User: This nanobody covers a surface of short helices and loops on a LysM peptidoglycan-binding domain-containing protein from Nocardiaceae.

Target: MSKKYKVVSGDTLSGLANRFYGDGSLFMVIAIPNDILNPDFIRVGQVLLIPGLSQKYRVTVGDTLSSVAEQFYGDCSMDALIAAANHLSVNDDLSFGQVLRIPDL

Starting nanobody: QVQLQESGGGLVQAGGSLRLSCAASGRTLSSYSVGWFRQAPGTEREFVAAITWRGGTTYYADSVKGRFTISIDKAKNTVYLQMNSLKPEDTAVYYCAAGYVGVRESWADYWGQGTQVTVSS

The predicted pose of the binder on its target:
Amino acid sequence: MSKKYKVVSGDTLSGLANRFYGDGSLFMVIAIPNDILNPDFIRVGQVLLIPGLSQKYRVTVGDTLSSVAEQFYGDCSMDALIAAANHLSVNDDLSFGQVLRIPDL
Amino acid sequence: QVQLQESGGGLVQAGGSLRLSCAASGRTLSSYSVGWFRQAPGTEREFVAAITWRGGTTYYADSVKGRFTISIDKAKNTVYLQMNSLKPEDTAVYYCAAGYVGVRESWADYWGQGTQVTVSS
């Protein structure tokens, strides 16, 4: 499940990704659903939606990031969020049996 | 996938205006952002402006704030960059980008071919 978090002084997206996910490189998982276009600027008092990352999906034959995004979100353009959660590029091919983290909004 | 085609570049006098267009095709952009980068000869490509498709949230580089406006026509699947009060230092090839476009070009997944803007003094 996602949660809401109110930014305090000293927070960065990388720091929050490290705190919530154990991995600061996942800051895009926070940036994307919050429409953050400059990750170096979040404001004290800003409320962020922090996606859950416990949901997983095993890739089957024919899956793409776009088709998985359509399945979980009804929106194939949410593939960028799945890519960010898995350290992939949107255009990367998926392997049969590969396990993807699916951000839970 | 997504194909991006820029248009609207050209030669313009300092103080003049141009409107760039970026027509997108291929598939739905609803959760993407789209934006513009520019590159002058001998420089690194720099961020200009971006807009989120669904929410219309915008962000501008400091060097263009108040002069440039980014907007969307969802019916035409097109993003516009209205460039006013142009200066010689705005001379560059302007690239449209899509995916999750923010200030970092490494975030973008799709790029157009570029359109030349030349501002003469």
């Amino acid at each position: 499940m996602s949660k809401k978090y109110k930014v305090v002084s000293g927070d960065t997206l990388s720091g929050l990704a490290n705190r919530f996910y154990g991995d600061g490189s996942l800051f895009m998982v926070i940036a994307i659903p919050n429409d953050i276009l400059n990750p170096d600027f979040i404001r004290v008092g800003q409320v962020l939606l922090i996606p859950g990352l416990s949901q997983k999906y095993r890739v089957t034959v024919g899956d793409t990031l776009s088709s998985v995004a359509e399945q979980f979100y009804g929106d194939c353009s949410m593939d960028a969020l799945i890519a960010a959660a898995n350290h992939l590029s949107v255009n990367d091919d998926l392997s049969f049996g590969q396990v993807l983290r699916i951000p839970d909004l | 996938q997504v194909q991006l085609q820029e248009s609207g570049g050209g030669l313009v006098q300092a103080g003049g205006s141009l409107r760039l267009s970026c027509a997108a095709s291929g598939r739905t952009l609803s959760s993407y952002s789209v934006g513009w980068f520019r590159q002058a000869p001998g420089t690194e490509r720099e961020f200009v402006a971006a807009i989120t498709w669904r929410g219309g949230t915008t962000y501008y580089a400091d060097s263009v704030k108040g002069r440039f406006t980014i907007s969307i026509d969802k019916a035409k699947n097109t993003v516009y960059l209205q460039m006013n009060s142009l200066k010689p230092e705005d001379t560059a090839v302007y690239y449209c980008a899509a995916g999750y476009v923010g200030v970092r070009e490494s975030w973008a997944d799709y790029w157009g071919q570029g359109t030349q803007v030349t501002v003469s003094s």

How should I read the comparisons?

Expert: Every structure and outcome here reflects a model's prediction of the interface, not an experiment. Each candidate is a mutated copy of the running best and is compared with it. Numbering is sequential along each chain, not an antibody scheme.

User: In the binder's CDR2, Thr57 grazes target Asp35 and Leu37. What does Thr57→Leu do?

Expert: It ranks far lower, and the model cannot place the binder with confidence. This spot may need a small or polar side chain.

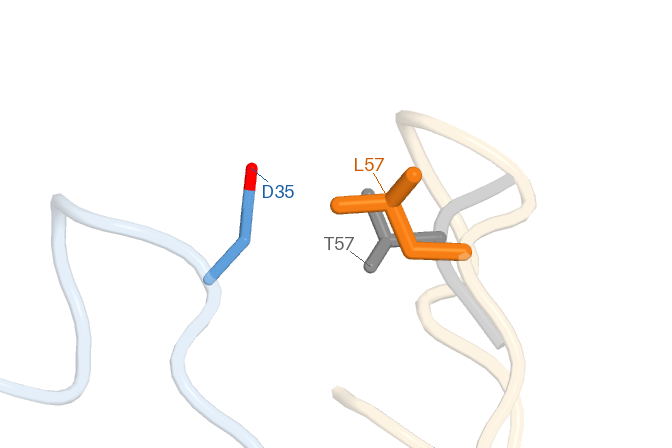
Thr57→Leu near target Asp35, with the old side chain gray, the new one orange and the target blue. Dashes in these pictures mark polar contacts in a single prediction; some don't hold up in repeat predictions, and the text doesn't count them.

User: Thr52, also in CDR2, rests against those same target residues. How about Thr52→Ile?

Expert: That is a poorer predicted binder. Isoleucine keeps both contacts, so they don't explain the drop, though trading a hydroxyl for hydrocarbon beside an aspartate could be unfavorable.

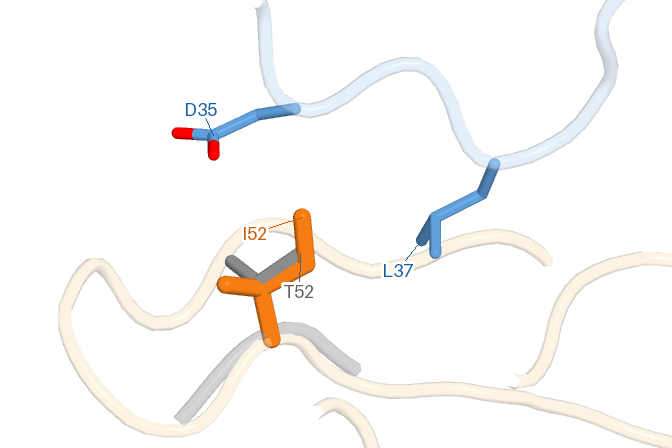
Thr52→Ile with target Asp35 and Leu37.

User: Val101 in CDR3 only brushes target Leu37. What happens with Val101→Phe?

Expert: The model finds it much less likely to bind and offers no reliable pose. The ring may be too bulky for the loop here.

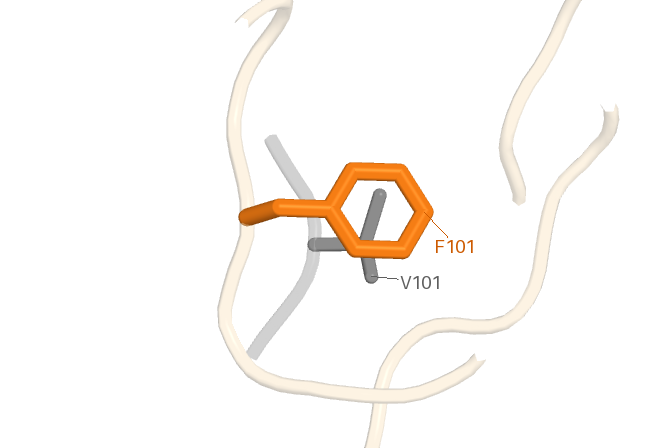
Val101→Phe, with no target residue close enough to draw.

User: Thr28 in CDR1 lightly touches target Asp75, Cys76 and Ser77. And Thr28→Ile?

Expert: It is expected to hurt badly, again leaving the pose uncertain. This largely polar stretch may suit a hydroxyl better than extra hydrocarbon.

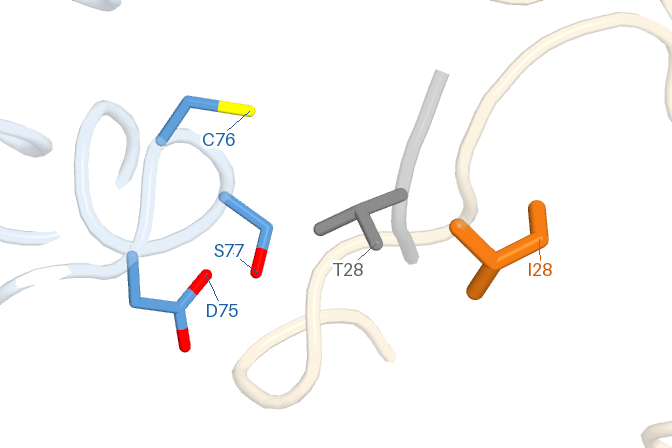
Thr28→Ile laid onto the earlier pose, with target Asp75, Cys76 and Ser77.

User: Ser30 hydrogen-bonds to target Asp75 and Ser77, Val101 brushes target Leu37, and Tyr110 in CDR3 packs against and hydrogen-bonds to target Asn91. What about Ser30→Arg, Val101→Ile and Tyr110→Arg together?

Expert: They are predicted to weaken binding, so the starting design remains the running best. Arg30 just grazes target Cys76, Ile101 target Leu37, and Arg110 target Asn91. Binder Ser31 also loses its hold on target Asp75 and Ser77. New contacts from binder Tyr32 and Thr52 apparently don't compensate, but no single mutation can be blamed.

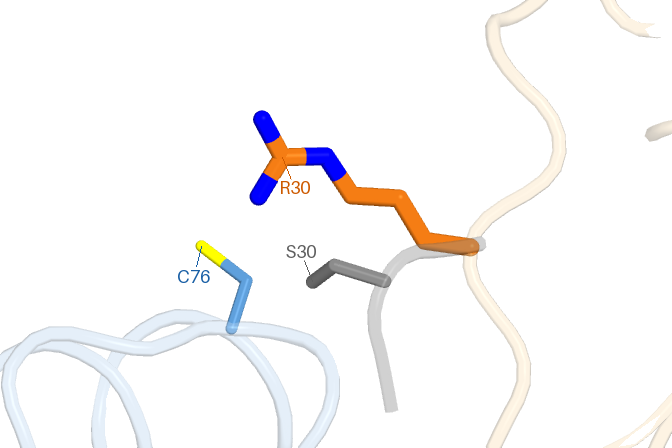
Ser30→Arg near target Cys76, with the old binder laid onto the new pose.

User: Trp107 in CDR3 lies against target Phe27, Met28 and Pro39. How does Trp107→Leu fare?

Expert: It ranks about level and isn't kept. Leucine retains only Met28, while binder Arg104 picks up target Phe27 and binder Ala50 meets target Leu37. These contacts may offset the lost ring.

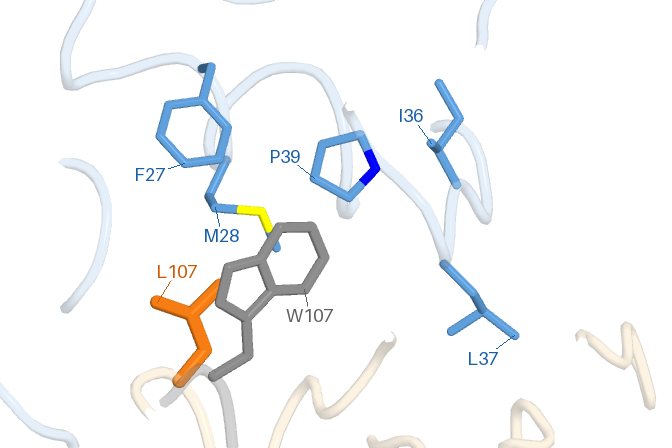
Trp107→Leu with target Phe27, Met28, Ile36, Leu37 and Pro39.

User: Ser31 in CDR1 hydrogen-bonds to target Asp75, packs on Ser77 and Met78, and makes a backbone hydrogen bond with Ser77. What does Ser31→Trp give?

Expert: A better predicted binder, which becomes the running best. Tryptophan keeps the backbone bond and lies against target Asp75, Ser77 and Met78. Its broad ring probably buries more surface, outweighing the loss of serine's bond to Asp75 and binder Arg54's salt bridge to that same residue.

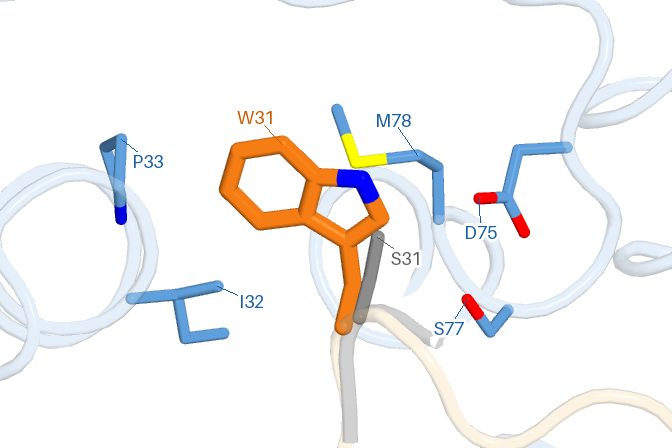
Ser31→Trp with target Ile32, Pro33, Asp75, Ser77 and Met78.

User: Asp109 in CDR3 now packs on target Val90 and hydrogen-bonds to its backbone. What about Asp109→Ser?

Expert: The ranking hardly moves, so Asp109 stays. Serine gives up Val90 for a backbone hydrogen bond with target Asn91, perhaps an even trade.

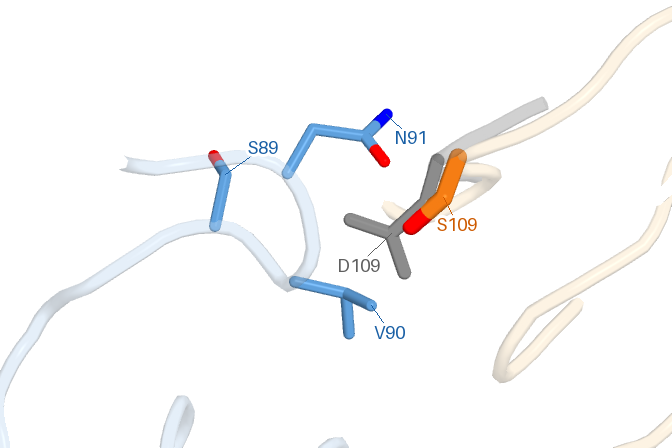
Asp109→Ser with target Ser89, Val90 and Asn91.

User: And Asp109→Tyr, starting from those same contacts with target Val90?

Expert: This is predicted to strengthen binding and is carried forward. Tyrosine packs against target Ser89 and Val90, and its ring may cover that loop better than a carboxylate does. The gain comes even though binder Arg27 loses hydrogen bonds to target Ser66 and Cys76.

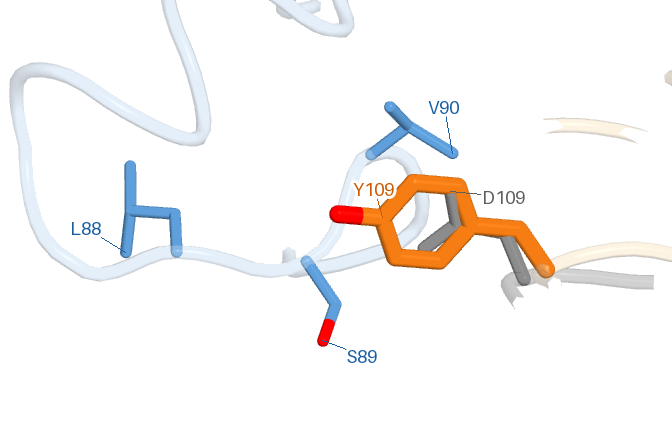
Asp109→Tyr with target Leu88, Ser89 and Val90.

User: Ser33 in CDR1 makes only glancing contact with target Leu37. What does Ser33→Thr do?

Expert: It ranks far lower. Threonine packs on Leu37, but binder Tyr100 loses that residue and binder Tyr59 stops packing on target Asn38. The extra methyl may crowd its neighbors out of position.

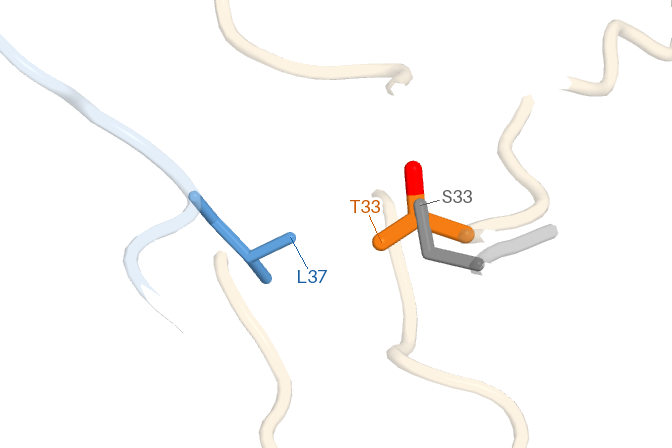
Ser33→Thr beside target Leu37.

User: Trp31 rests on target Ser77 and Met78. In CDR3, Tyr100 packs on target Met28, Ile32, Ile36 and Leu37 and hydrogen-bonds to Ile36's backbone, while Arg104 forms a salt bridge with target Asp40. What about Trp31→Gly, Tyr100→Leu and Arg104→Tyr?

Expert: By the model, that candidate is much less likely to bind. Gly31 keeps only the backbone bond to target Ser77. Leu100 touches target Met28, Ile32 and Ala80, and Tyr104 packs on target Pro39 and hydrogen-bonds to Asp40. Binder Val103 loses its backbone bond with target Leu37. Losing the tryptophan and the salt bridge plausibly costs something, but the effects can't be separated.

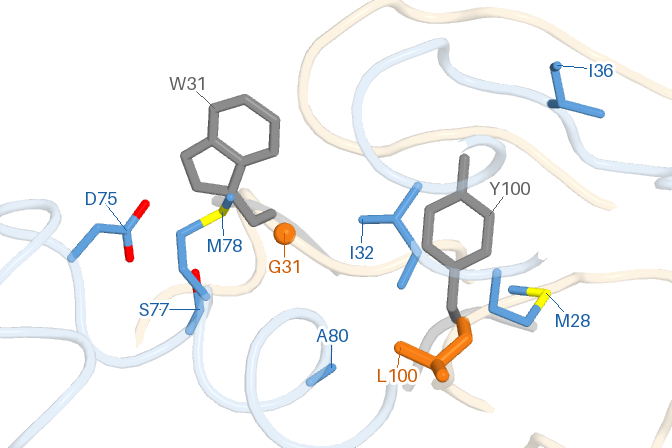
Tyr100→Leu and Trp31→Gly with target Met28, Ile32, Ile36, Asp75, Ser77, Met78 and Ala80.

User: Ser30 has a backbone hydrogen bond with target Ser77, Thr52 packs on target Asp35 and Leu37, and Tyr100 sits against target Met28, Ile32, Ile36 and Leu37. How do Ser30→Thr, Thr52→Ser and Tyr100→Gly fare?

Expert: The combination ranks higher and becomes the running best. Thr30 keeps the backbone bond, Ser52 hydrogen-bonds to target Asp35, and Gly100 merely skims target Ile32 and Ala80. Binder Val101 now packs on target Met28, and binder Thr57 on target Leu37. Binder Gly102 takes over from Val103 in pairing with Leu37's backbone. Removing the ring may let CDR3 settle differently, though the credit belongs to the set.

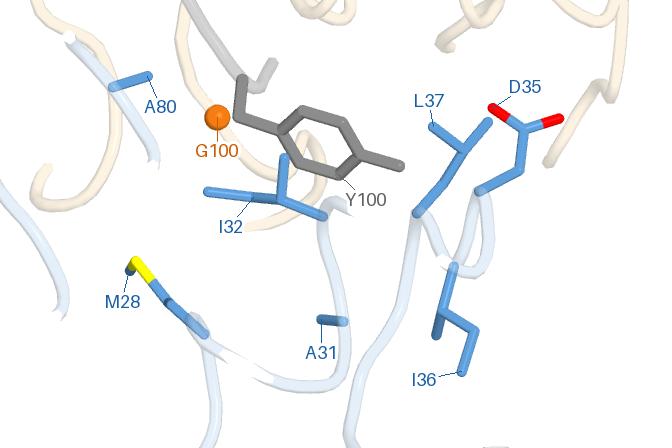
Tyr100→Gly with target Met28, Ala31, Ile32, Asp35, Ile36, Leu37 and Ala80.

User: Thr30 holds target Ser77 through a backbone hydrogen bond. What if it reverts, Thr30→Ser?

Expert: Predicted binding is essentially unchanged, and Thr30 stays. Serine makes the same bond, which suggests the preceding gain comes from the mutations at 52 and 100, singly or together.

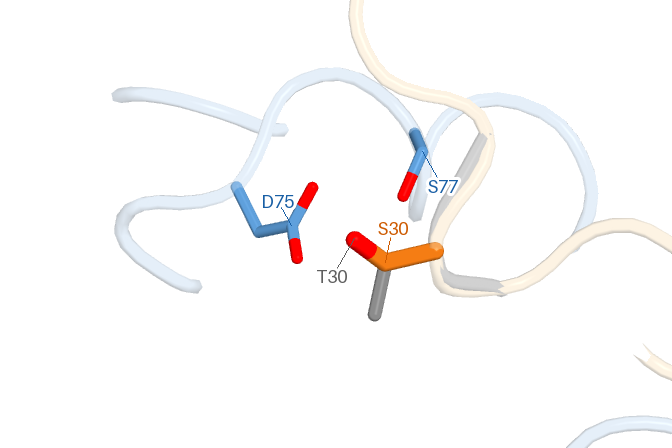
Thr30→Ser with target Asp75 and Ser77.

User: Tyr109 packs on target Ser89 and Val90. How about Tyr109→Ser?

Expert: It ranks about the same, so Tyr109 remains. Serine still touches Val90 but not Ser89, and binder Tyr110 loses its contact with Val90. The ring's earlier advantage may depend on the surrounding design, and the contacts don't explain why it fades.

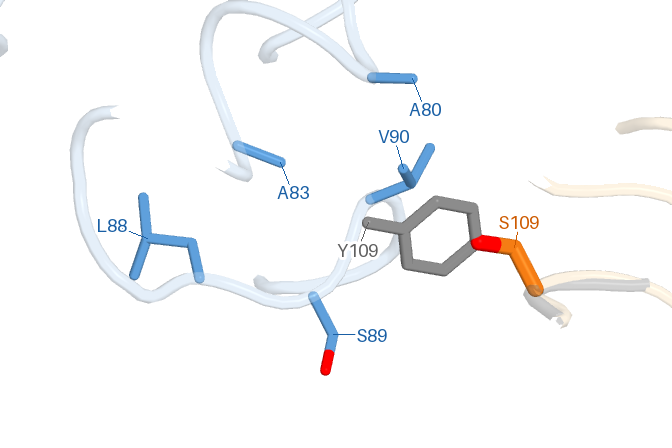
Tyr109→Ser with target Ala80, Ala83, Leu88, Ser89 and Val90.

User: Tyr59 in CDR2 packs on target Leu37 and Asn38 and hydrogen-bonds to Asn38. What does Tyr59→Phe do?

Expert: It is expected neither to help nor to hurt, and isn't adopted. Phenylalanine loses the hydrogen bond, keeps the packing and adds target Phe41, so the hydroxyl seems dispensable.

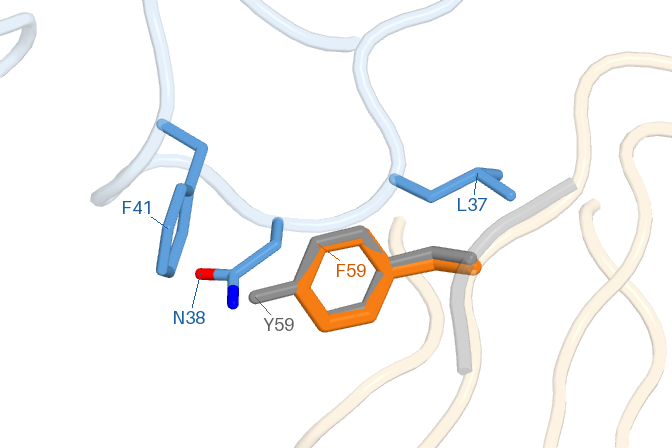
Tyr59→Phe with target Leu37, Asn38 and Phe41.

User: And Tyr59→Leu, against the same target Leu37 and Asn38?

Expert: The result is a comparable predicted binder, leaving Tyr59 in place. Leucine packs on both residues, so nonpolar contact appears sufficient even without a ring.

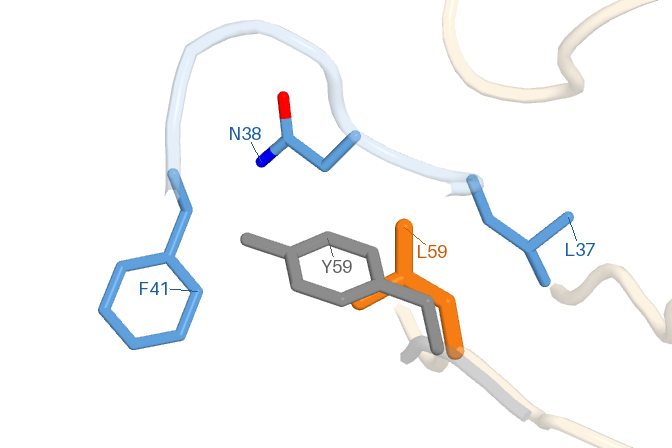
Tyr59→Leu with target Leu37, Asn38 and Phe41.

User: Which design is best overall?

Expert: The one carrying Ser30→Thr, Ser31→Trp, Thr52→Ser, Tyr100→Gly and Asp109→Tyr. It ranks far higher than the start, and its predicted interface is confident.

Final nanobody: QVQLQESGGGLVQAGGSLRLSCAASGRTLTWYSVGWFRQAPGTEREFVAAISWRGGTTYYADSVKGRFTISIDKAKNTVYLQMNSLKPEDTAVYYCAAGGVGVRESWAYYWGQGTQVTVSS

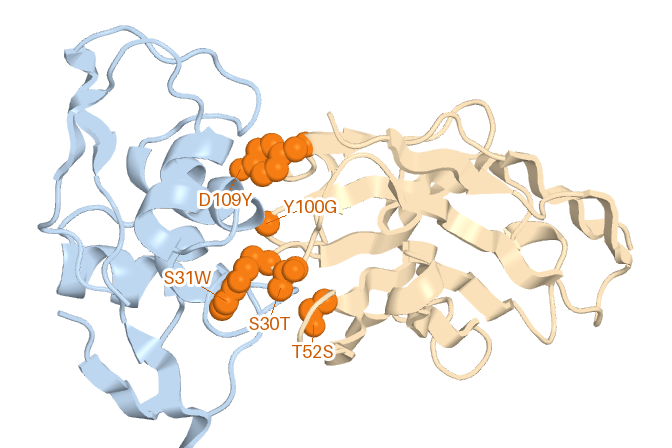
The final complex, with the target pale blue, the binder pale orange and side chains that differ from the start as orange spheres.

User: What does this target want from a binder?

Expert: In CDR1, the predictions favor a broad aromatic at 31, where tryptophan ends up covering target Pro33, Ser77 and Met78 and hydrogen-bonding to Asp75. Binder positions 30 and 31 make backbone bonds with target Ser77, and serine or threonine suits 30. Binder Arg27 and Tyr32 engage target Asp79, though neither is varied.

In CDR2, they favor small hydroxyl-bearing residues at 52 and 57, which hydrogen-bond to target Asp35. Position 59 accepts tyrosine, phenylalanine or leucine against target Leu37 and Asn38.

In CDR3, they favor glycine at 100, at least alongside Ser52. In that arrangement Val101 packs on target Met28 and Pro39, Gly102 pairs with target Leu37's backbone, and Arg104 forms a salt bridge with target Asp40. Position 107 tolerates tryptophan or leucine on target Met28. Tyr109 and Tyr110 cover target Ser89 to Asn91, although serine does as well at 109 in the final design.

The predictions disfavor Ile28, Thr33, Ile52, Leu57 and Phe101 in the binder. Each adds nonpolar bulk, mostly where the original residue hardly touches the target, so a light contact here need not mean there is room to fill.